# Edits to a nanobody against a Vibrio TolA-domain protein

The target was the cell envelope integrity TolA C-terminal domain-containing protein of Vibrio mediterranei, possibly represented by a single domain.

Target sequence: MRSIFFVALLIVSHSVSSQLESVESDVVKFGTIYTLIITNQLNVRGKYNGQNCKINLRLMDAGLNMQVKGVNIIDGFPSPHNTLCREALKVIASLEGLPKSDSAEVNSLLTNLNLTIVPE

Starting nanobody, numbered sequentially along the chain: QVQLVESGGGLVQAGGSLRLSCAASGYTDSILKVGWFRQAPGKEREGVAAMDTGSGSTLYADSVKGRFTISRDKGKNTVYLQMDSLKPEDTATYYCAALARESSSRIDLHWGQGTQVTVSS

Predicted structure:
Amino acid sequence: MRSIFFVALLIVSHSVSSQLESVESDVVKFGTIYTLIITNQLNVRGKYNGQNCKINLRLMDAGLNMQVKGVNIIDGFPSPHNTLCREALKVIASLEGLPKSDSAEVNSLLTNLNLTIVPE
Amino acid sequence: QVQLVESGGGLVQAGGSLRLSCAASGYTDSILKVGWFRQAPGKEREGVAAMDTGSGSTLYADSVKGRFTISRDKGKNTVYLQMDSLKPEDTATYYCAALARESSSRIDLHWGQGTQVTVSS
Repeated sequence: MRSIFFVALLIVSHSVSSQLESVESDVVKFGTIYTLIITNQLNVRGKYNGQNCKINLRLMDAGLNMQVKGVNIIDGFPSPHNTLCREALKVIASLEGLPKSDSAEVNSLLTNLNLTIVPE
Repeated sequence: QVQLVESGGGLVQAGGSLRLSCAASGYTDSILKVGWFRQAPGKEREGVAAMDTGSGSTLYADSVKGRFTISRDKGKNTVYLQMDSLKPEDTATYYCAALARESSSRIDLHWGQGTQVTVSS
């Protein structure tokens, strides 16, 4: 009886841990996708060397995709007023929408993200 | 600060038409994008139509393409949603929204109060 109960607890515990890791992994994946979409639309050649921009991106689930609800600069190097930050806000304002997960749980966690934009 | 006021909602029979208006006031030059969203009871809010105020480029939800048209009158700071061939599933509260620059470091979406559209079968 001890061995069967212990195995059942391990299976349940492992399953719960795997679901939490999957949700967290998916949130990181979509955050990376969003950062890539933004950086791909930025004109970065030679203009942003050594800069970065930390943003707070607020999204809403609009059915087919995630829509921008807001964005603000958190910080930036050498300054939050640098050119990369200014151009990043322009790109974000022009987005038609961002991809969303098939999981409502993941999408609820995608509504408020802190992203670091760096030139590639 | 941008304020948005919708009007033109009401009750209409299936197959009918309505035209929604959204009057913008305040710092209207800061508006980068305007659009319409809708929310039916018990459902999530969904995007319906959007327009970039610089380029004039438009985008529509697949469910309304060919039936709804977004337009703008720059002189009156007014955005319209012409809704034709209305269906019962179009029944919702419709919200005007504007994505506006608040400062050099901040952009936010502003909402109207909403106007009810009810399409009877």

Binding was never measured; all structures and outcomes here are computed predictions.

## 1. Design R106L+D108Y

For R106L+D108Y, the predicted binding verdict was strongly unfavorable. In the starting nanobody's CDR3, Arg106 rested against target Asn72, close to the like-charged target Arg58, while Asp108 formed a salt bridge with that same arginine. The variant could not be placed reliably on the target. Losing the salt bridge was a plausible cause, although the edits could not be separated. The starting design remained the running best.

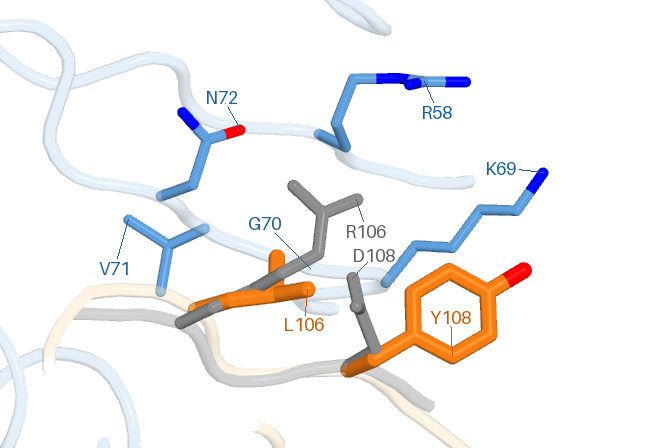
R106L+D108Y near target Arg58, Lys69 and Asn72, with old side chains gray, new ones orange and target residues blue. Throughout, dashed lines are the polar contacts of just the one model drawn; the description keeps to bonds found in a majority of the models.

## 2. Design S105E

Put simply, S105E was predicted to make the nanobody hold the target more tightly. Ser105 in CDR3 lay against target Ile73, and their backbones were hydrogen-bonded. Glu105 preserved this arrangement and also reached His81 in a target loop, touching it and forming a hydrogen bond. The longer side chain probably helped by spanning a gap that serine could not. This design became the running best.

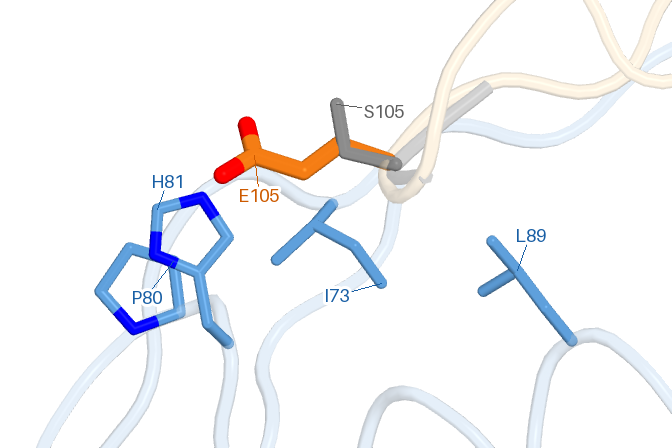
S105E beside target Ile73, Pro80 and His81.

## 3. Design R106W+D108W

The R106W+D108W variant was modelled as a severely impaired binder. No dependable binding arrangement emerged to replace the contacts of binder Arg106 with target Asn72 and binder Asp108 with target Arg58. Tryptophan cannot form a salt bridge, and two large rings may have been hard to fit against the target's strands. Neither edit was kept.

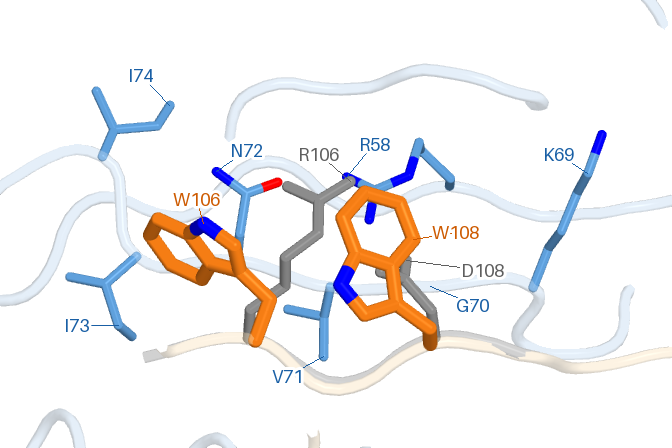
R106W+D108W laid onto the earlier design's pose, near target Arg58, Asn72 and Ile74.

## 4. Design L99I

Against the running best, the computed verdict on L99I was very unfavorable. Leu99 in CDR3 had touched both Val68 on a target strand and Ala93 on a target helix; with isoleucine, the position of the nanobody became uncertain. Isoleucine is just as hydrophobic but branches closer to the backbone, which may have spoiled the fit in these surroundings. Leu99 stayed.

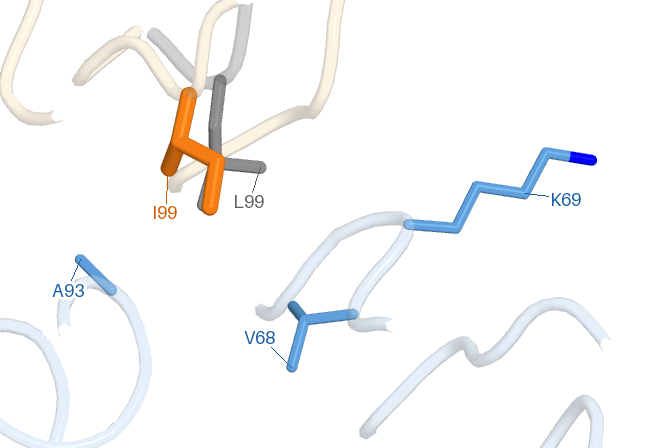
L99I near target Val68, Lys69 and Ala93.

## 5. Design R106V

In short, R106V was expected to loosen the nanobody's grip. Val106 still touched target Asn72, and the like-charge pairing with target Arg58 was gone, so the contacts did not explain the decline. Arginine may have contributed something, perhaps to the shape of CDR3, that outweighed any repulsion. It was retained.

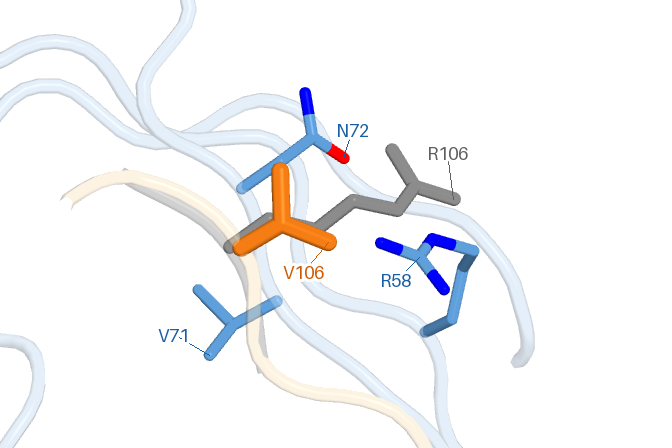
R106V near target Arg58, Val71 and Asn72.

## 6. Design L99I+S103T

The prediction for L99I+S103T was a greatly impaired binder. Ile99 reached target Ala93 but lacked leucine's contact with target Val68, and binder Ile107 now also touched Ala93. Position 103 of CDR3 made no consistent target contact as either serine or threonine. The result resembled that of L99I alone, suggesting that threonine did not make up for the altered packing. Both edits were dropped.

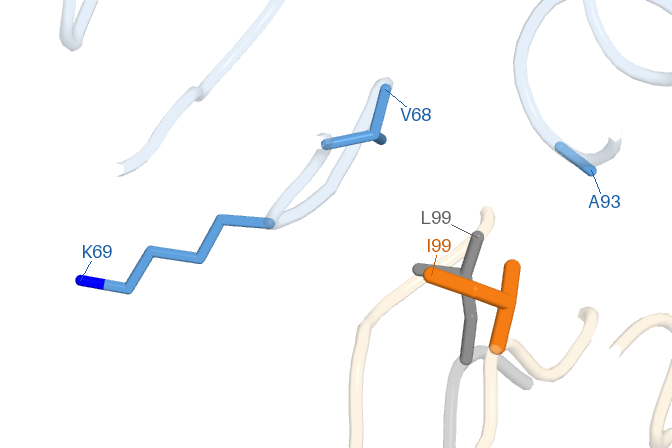
L99I beside target Val68, Lys69 and Ala93.

## 7. Design D52I+L99I+R101Y

For D52I+L99I+R101Y, the predicted binding verdict was favorable. In CDR2, Asp52 had only grazed target Ser94, whereas Ile52 settled against it. In CDR3, Arg101 had skimmed target Leu89 and Lys90, whereas Tyr101 sat firmly on Leu89. Ile99 again touched Ala93 without Val68. Elsewhere, binder Ile107 exchanged target Leu89 for Ala93, and binder Leu109 lost contact with target Met60.

Two charged side chains had given way to ones better suited to covering the target helix. Since L99I had fared badly before, these partners probably offset or accommodated it, though their shares could not be separated here. All three edits entered the running best.

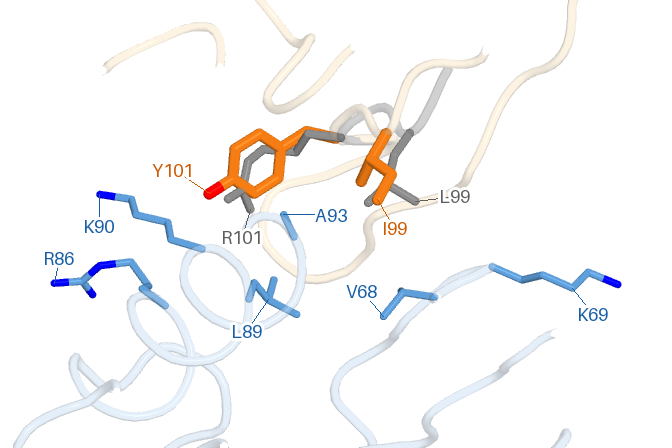
L99I+R101Y near target Val68, Leu89, Lys90 and Ala93.

## 8. Design Y101L

Simply stated, Y101L was predicted to make the nanobody cling far less tightly. Where the binder's tyrosine had rested on target Leu89, leucine made only glancing contact. This single edit suggested that hydrophobicity was not enough, and that the reach and broad face of the ring mattered. Tyr101 was kept.

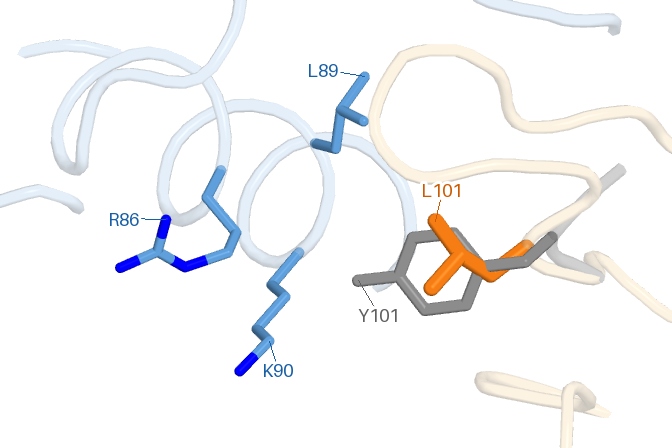
Y101L near target Arg86, Leu89 and Lys90.

## 9. Design L32V+S104Q

The L32V+S104Q variant was computed to be an impaired binder. Val32 in CDR1 touched target Ala93 as leucine had, but binder Ile99 lost its contact with that alanine. In CDR3, Ser104 had brushed target His81 and Leu89, and Gln104 brushed only Leu89. The smaller valine may have loosened the cluster around Ala93, although the glutamine could also have been responsible. The running best was unchanged.

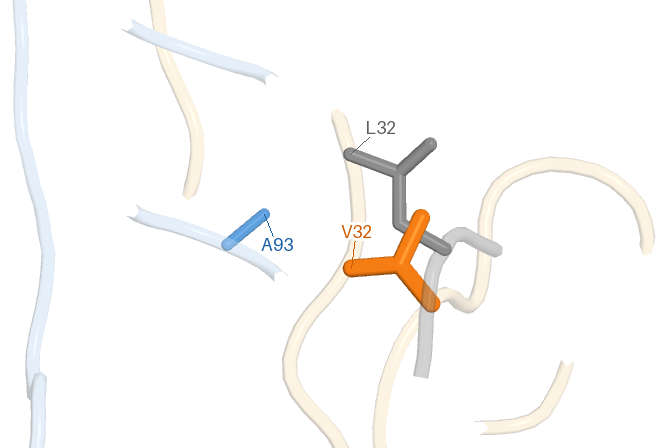
L32V beside target Ala93.

## 10. Design L109E

In the case of L109E, the modelled binding verdict was sharply unfavorable. Leu109 in CDR3 lay along target Lys69 and shared a backbone hydrogen bond with it. Glu109 kept both interactions and added a salt bridge to the lysine, while binder Ile107 switched from target Ala93 to Leu89. The new charge pair may not have repaid the cost of stripping water from a carboxylate at a site suited to leucine. The edit was discarded.

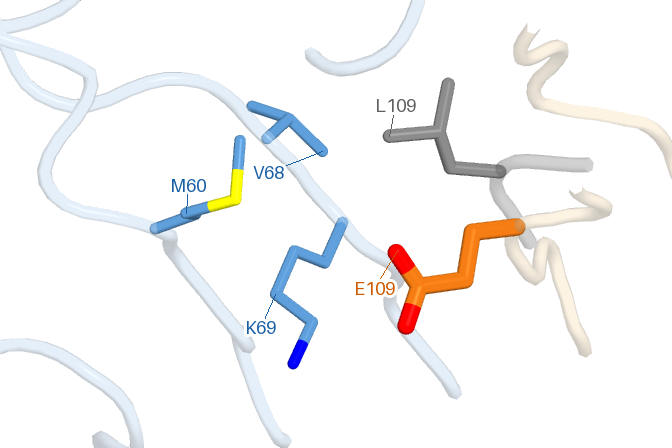
L109E near target Met60, Val68 and Lys69.

## 11. Design E105Y

In brief, E105Y left the nanobody's predicted hold on the target about as before. Tyr105 maintained the backbone hydrogen bond and packing with target Ile73. It gave up glutamate's interactions with target His81 and instead met target Phe77 and Pro78. Ring packing apparently compensated for the lost polar contact, so this position had more than one workable chemistry. Glu105 stayed in the running best.

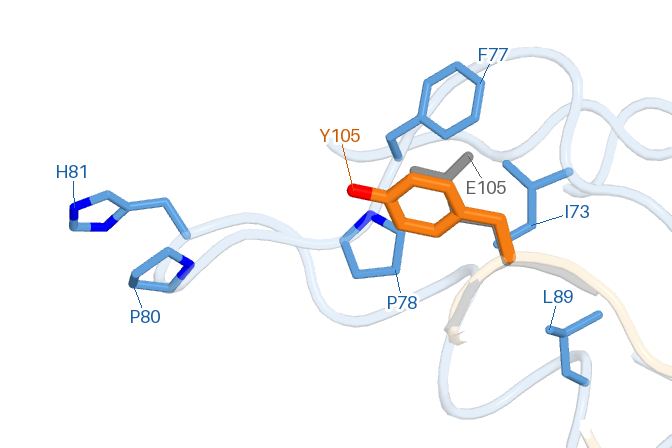
E105Y among target Ile73, Phe77, Pro78 and His81.

## 12. Design I99W+R106V+D108E

With I99W+R106V+D108E, the binder was predicted to be badly impaired. Trp99 traded packing against target Ala93 for a hydrogen bond to the backbone of target Val68. Val106 still touched target Asn72, without the charge next to Arg58, and Glu108 preserved the salt bridge to that arginine. Binder Ile107 shifted from target Ala93 to Leu89, and framework Arg45 met target Met60.

R106V had already been unfavorable alone, and the bulky tryptophan may have added to the cost by disrupting the packing around Ala93. None of the edits was carried forward.

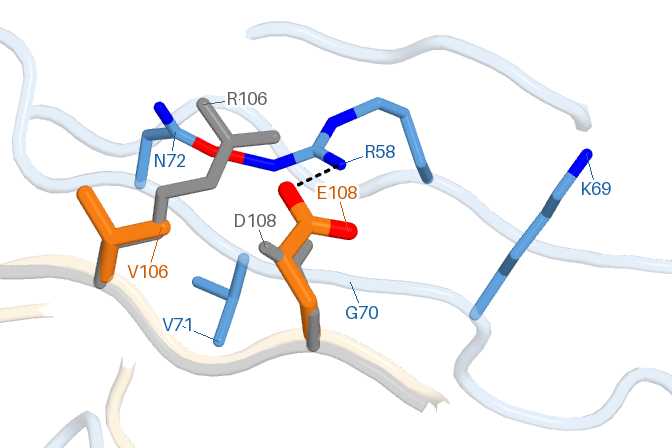
R106V+D108E near target Arg58, Lys69 and Asn72.

## 13. Design I99V+Y101I+E105G

The computed verdict on I99V+Y101I+E105G was heavily unfavorable. The variant had no reliable placement, so its contacts could not be read. Each edit shrank a CDR3 side chain that had touched the target: Ile99 at Ala93, Tyr101 at Leu89, and Glu105 at Ile73 and His81. Lost surface and the flexibility of glycine could both have contributed. The running best stood.

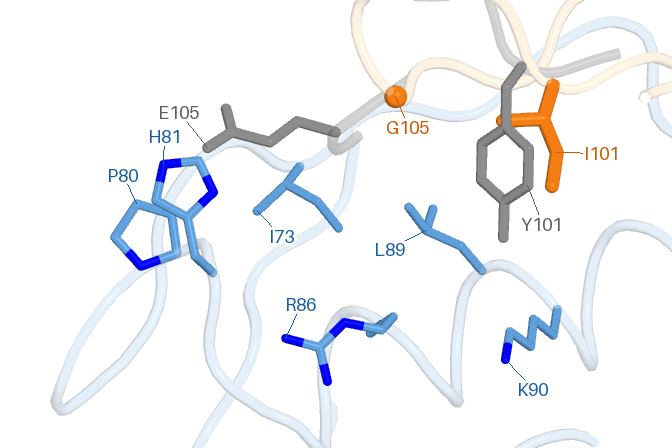
E105G+Y101I near target Ile73, His81 and Leu89.

## 14. Design L32I+Y101R

Put plainly, L32I+Y101R was expected to make the nanobody attach much less tightly. Ile32 retained leucine's contact with target Ala93, but the restored Arg101 only skimmed target Leu89 and Lys90. Together with Y101L, this pointed to the loss of tyrosine's packing on Leu89, although a cost from Ile32 could not be excluded. Neither edit was adopted.

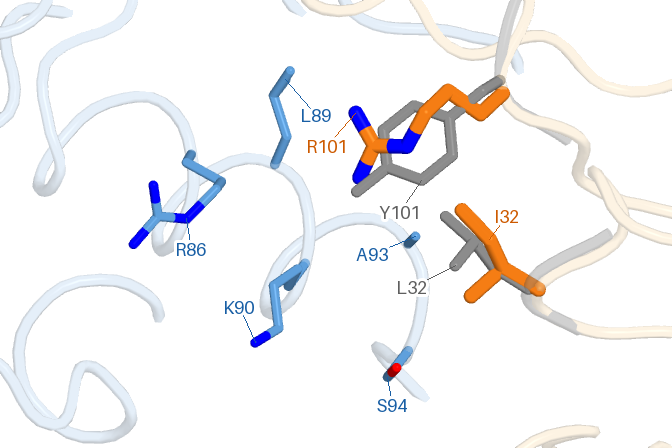
Y101R+L32I near target Leu89, Lys90 and Ala93.

## 15. Design I52E+I107M

The I52E+I107M variant was modelled as an impaired binder. Glu52 made only slight contact with target Ser94, much as aspartate had. Met107 kept isoleucine's backbone hydrogen bond to target Val71 and its packing against Val71 and Ala93, and extended to Leu89. Binder Lys33 also gained a hydrogen bond to the Ala93 backbone, and framework Glu44 touched target Gly63.

These additions may have been outweighed by poorer packing at position 52 or by methionine's flexibility. Both isoleucines were retained.

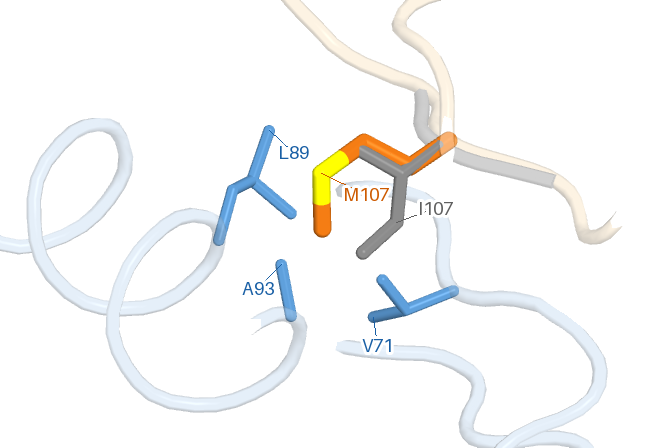
I107M beside target Val71, Leu89 and Ala93.

## 16. Design V34I+S57E

For V34I+S57E, the predicted binding verdict was favorable. Neither position 34 in CDR1 nor position 57 in CDR2 touched the target consistently, before or after. However, the neighboring binder Lys33 gained a hydrogen bond to the backbone of target Ala93. The effect was probably indirect, perhaps an adjustment of the loops, and could not be assigned to either edit. Both joined the running best.

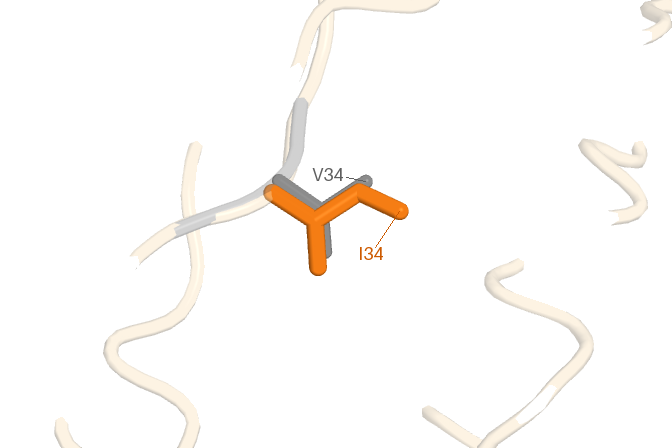
V34I, with no target residue close enough to be drawn.

## 17. Design I52N+R106T+L109Y

In short, I52N+R106T+L109Y was predicted to weaken the nanobody's hold greatly. No trustworthy arrangement was found to succeed the contacts of binder Ile52, Arg106 and Leu109 with target Ser94, Asn72 and Lys69, respectively. Earlier designs had also suffered when these residues were replaced, so the damage may have had several sources. The edits were not kept.

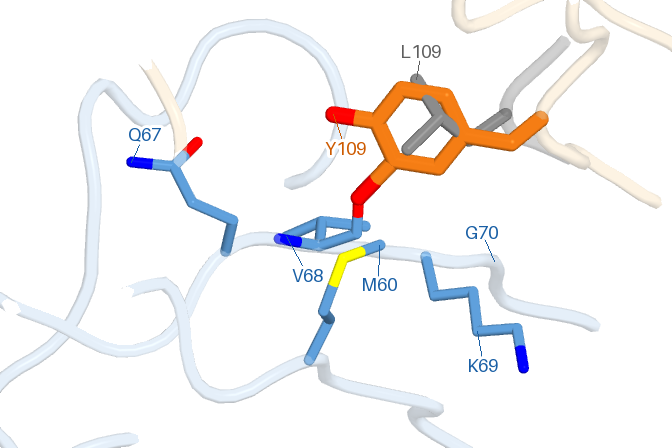
L109Y near target Met60, Gln67 and Lys69.

## The final design

The best design overall was design 16, which carried V34I+D52I+S57E+L99I+R101Y+S105E. It was predicted to bind far better than the starting nanobody, with a confidently modelled interface.

Final sequence: QVQLVESGGGLVQAGGSLRLSCAASGYTDSILKIGWFRQAPGKEREGVAAMITGSGETLYADSVKGRFTISRDKGKNTVYLQMDSLKPEDTATYYCAAIAYESSERIDLHWGQGTQVTVSS

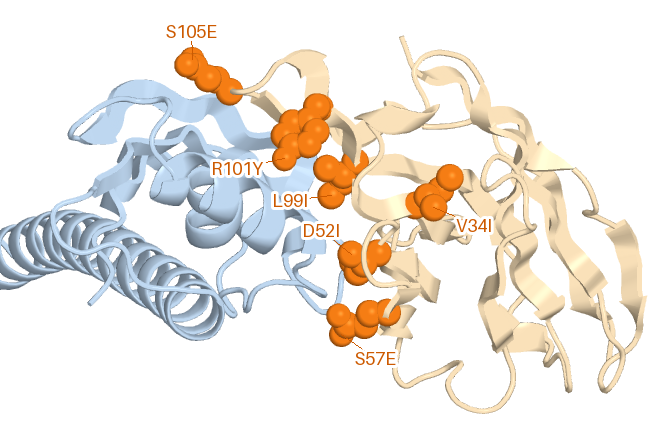
The whole final complex, with the target pale blue, the binder pale orange and side chains that differ from the start as orange spheres.

## What this target wants from a binder

The predictions favored a CDR3 running along a target strand, with binder positions 105, 107 and 109 forming backbone hydrogen bonds to Ile73, Val71 and Lys69. Position 105 accepted either glutamate reaching target His81 or tyrosine reaching Phe77 and Pro78. Leucine was preferred to glutamate at 109, and arginine to valine at 106. Asp108 paired with target Arg58 in every running best, though its contribution was never isolated.

Against the target helix, the models favored close packing: binder Tyr101 on Leu89, Ile52 on Ser94, and Leu32, Ile99 and Ile107 around Ala93. Ile99, which also reached target Val68 in the final model, succeeded only after Ile52 and Tyr101 arrived with it. Binder Lys33 bonded to the target backbone at Ala93 and Leu95, while framework Phe37, Arg45 and Trp111 covered target Met60.

The predictions argued against giving up the ring at 101, and against the combinations that put acid at 52, tryptophan at 99 or bulky uncharged residues at 106 and 108. Adding a salt bridge or removing a like-charge pair did not by itself improve predicted binding; the favored designs were those whose side chains fitted both the target and their own neighbors.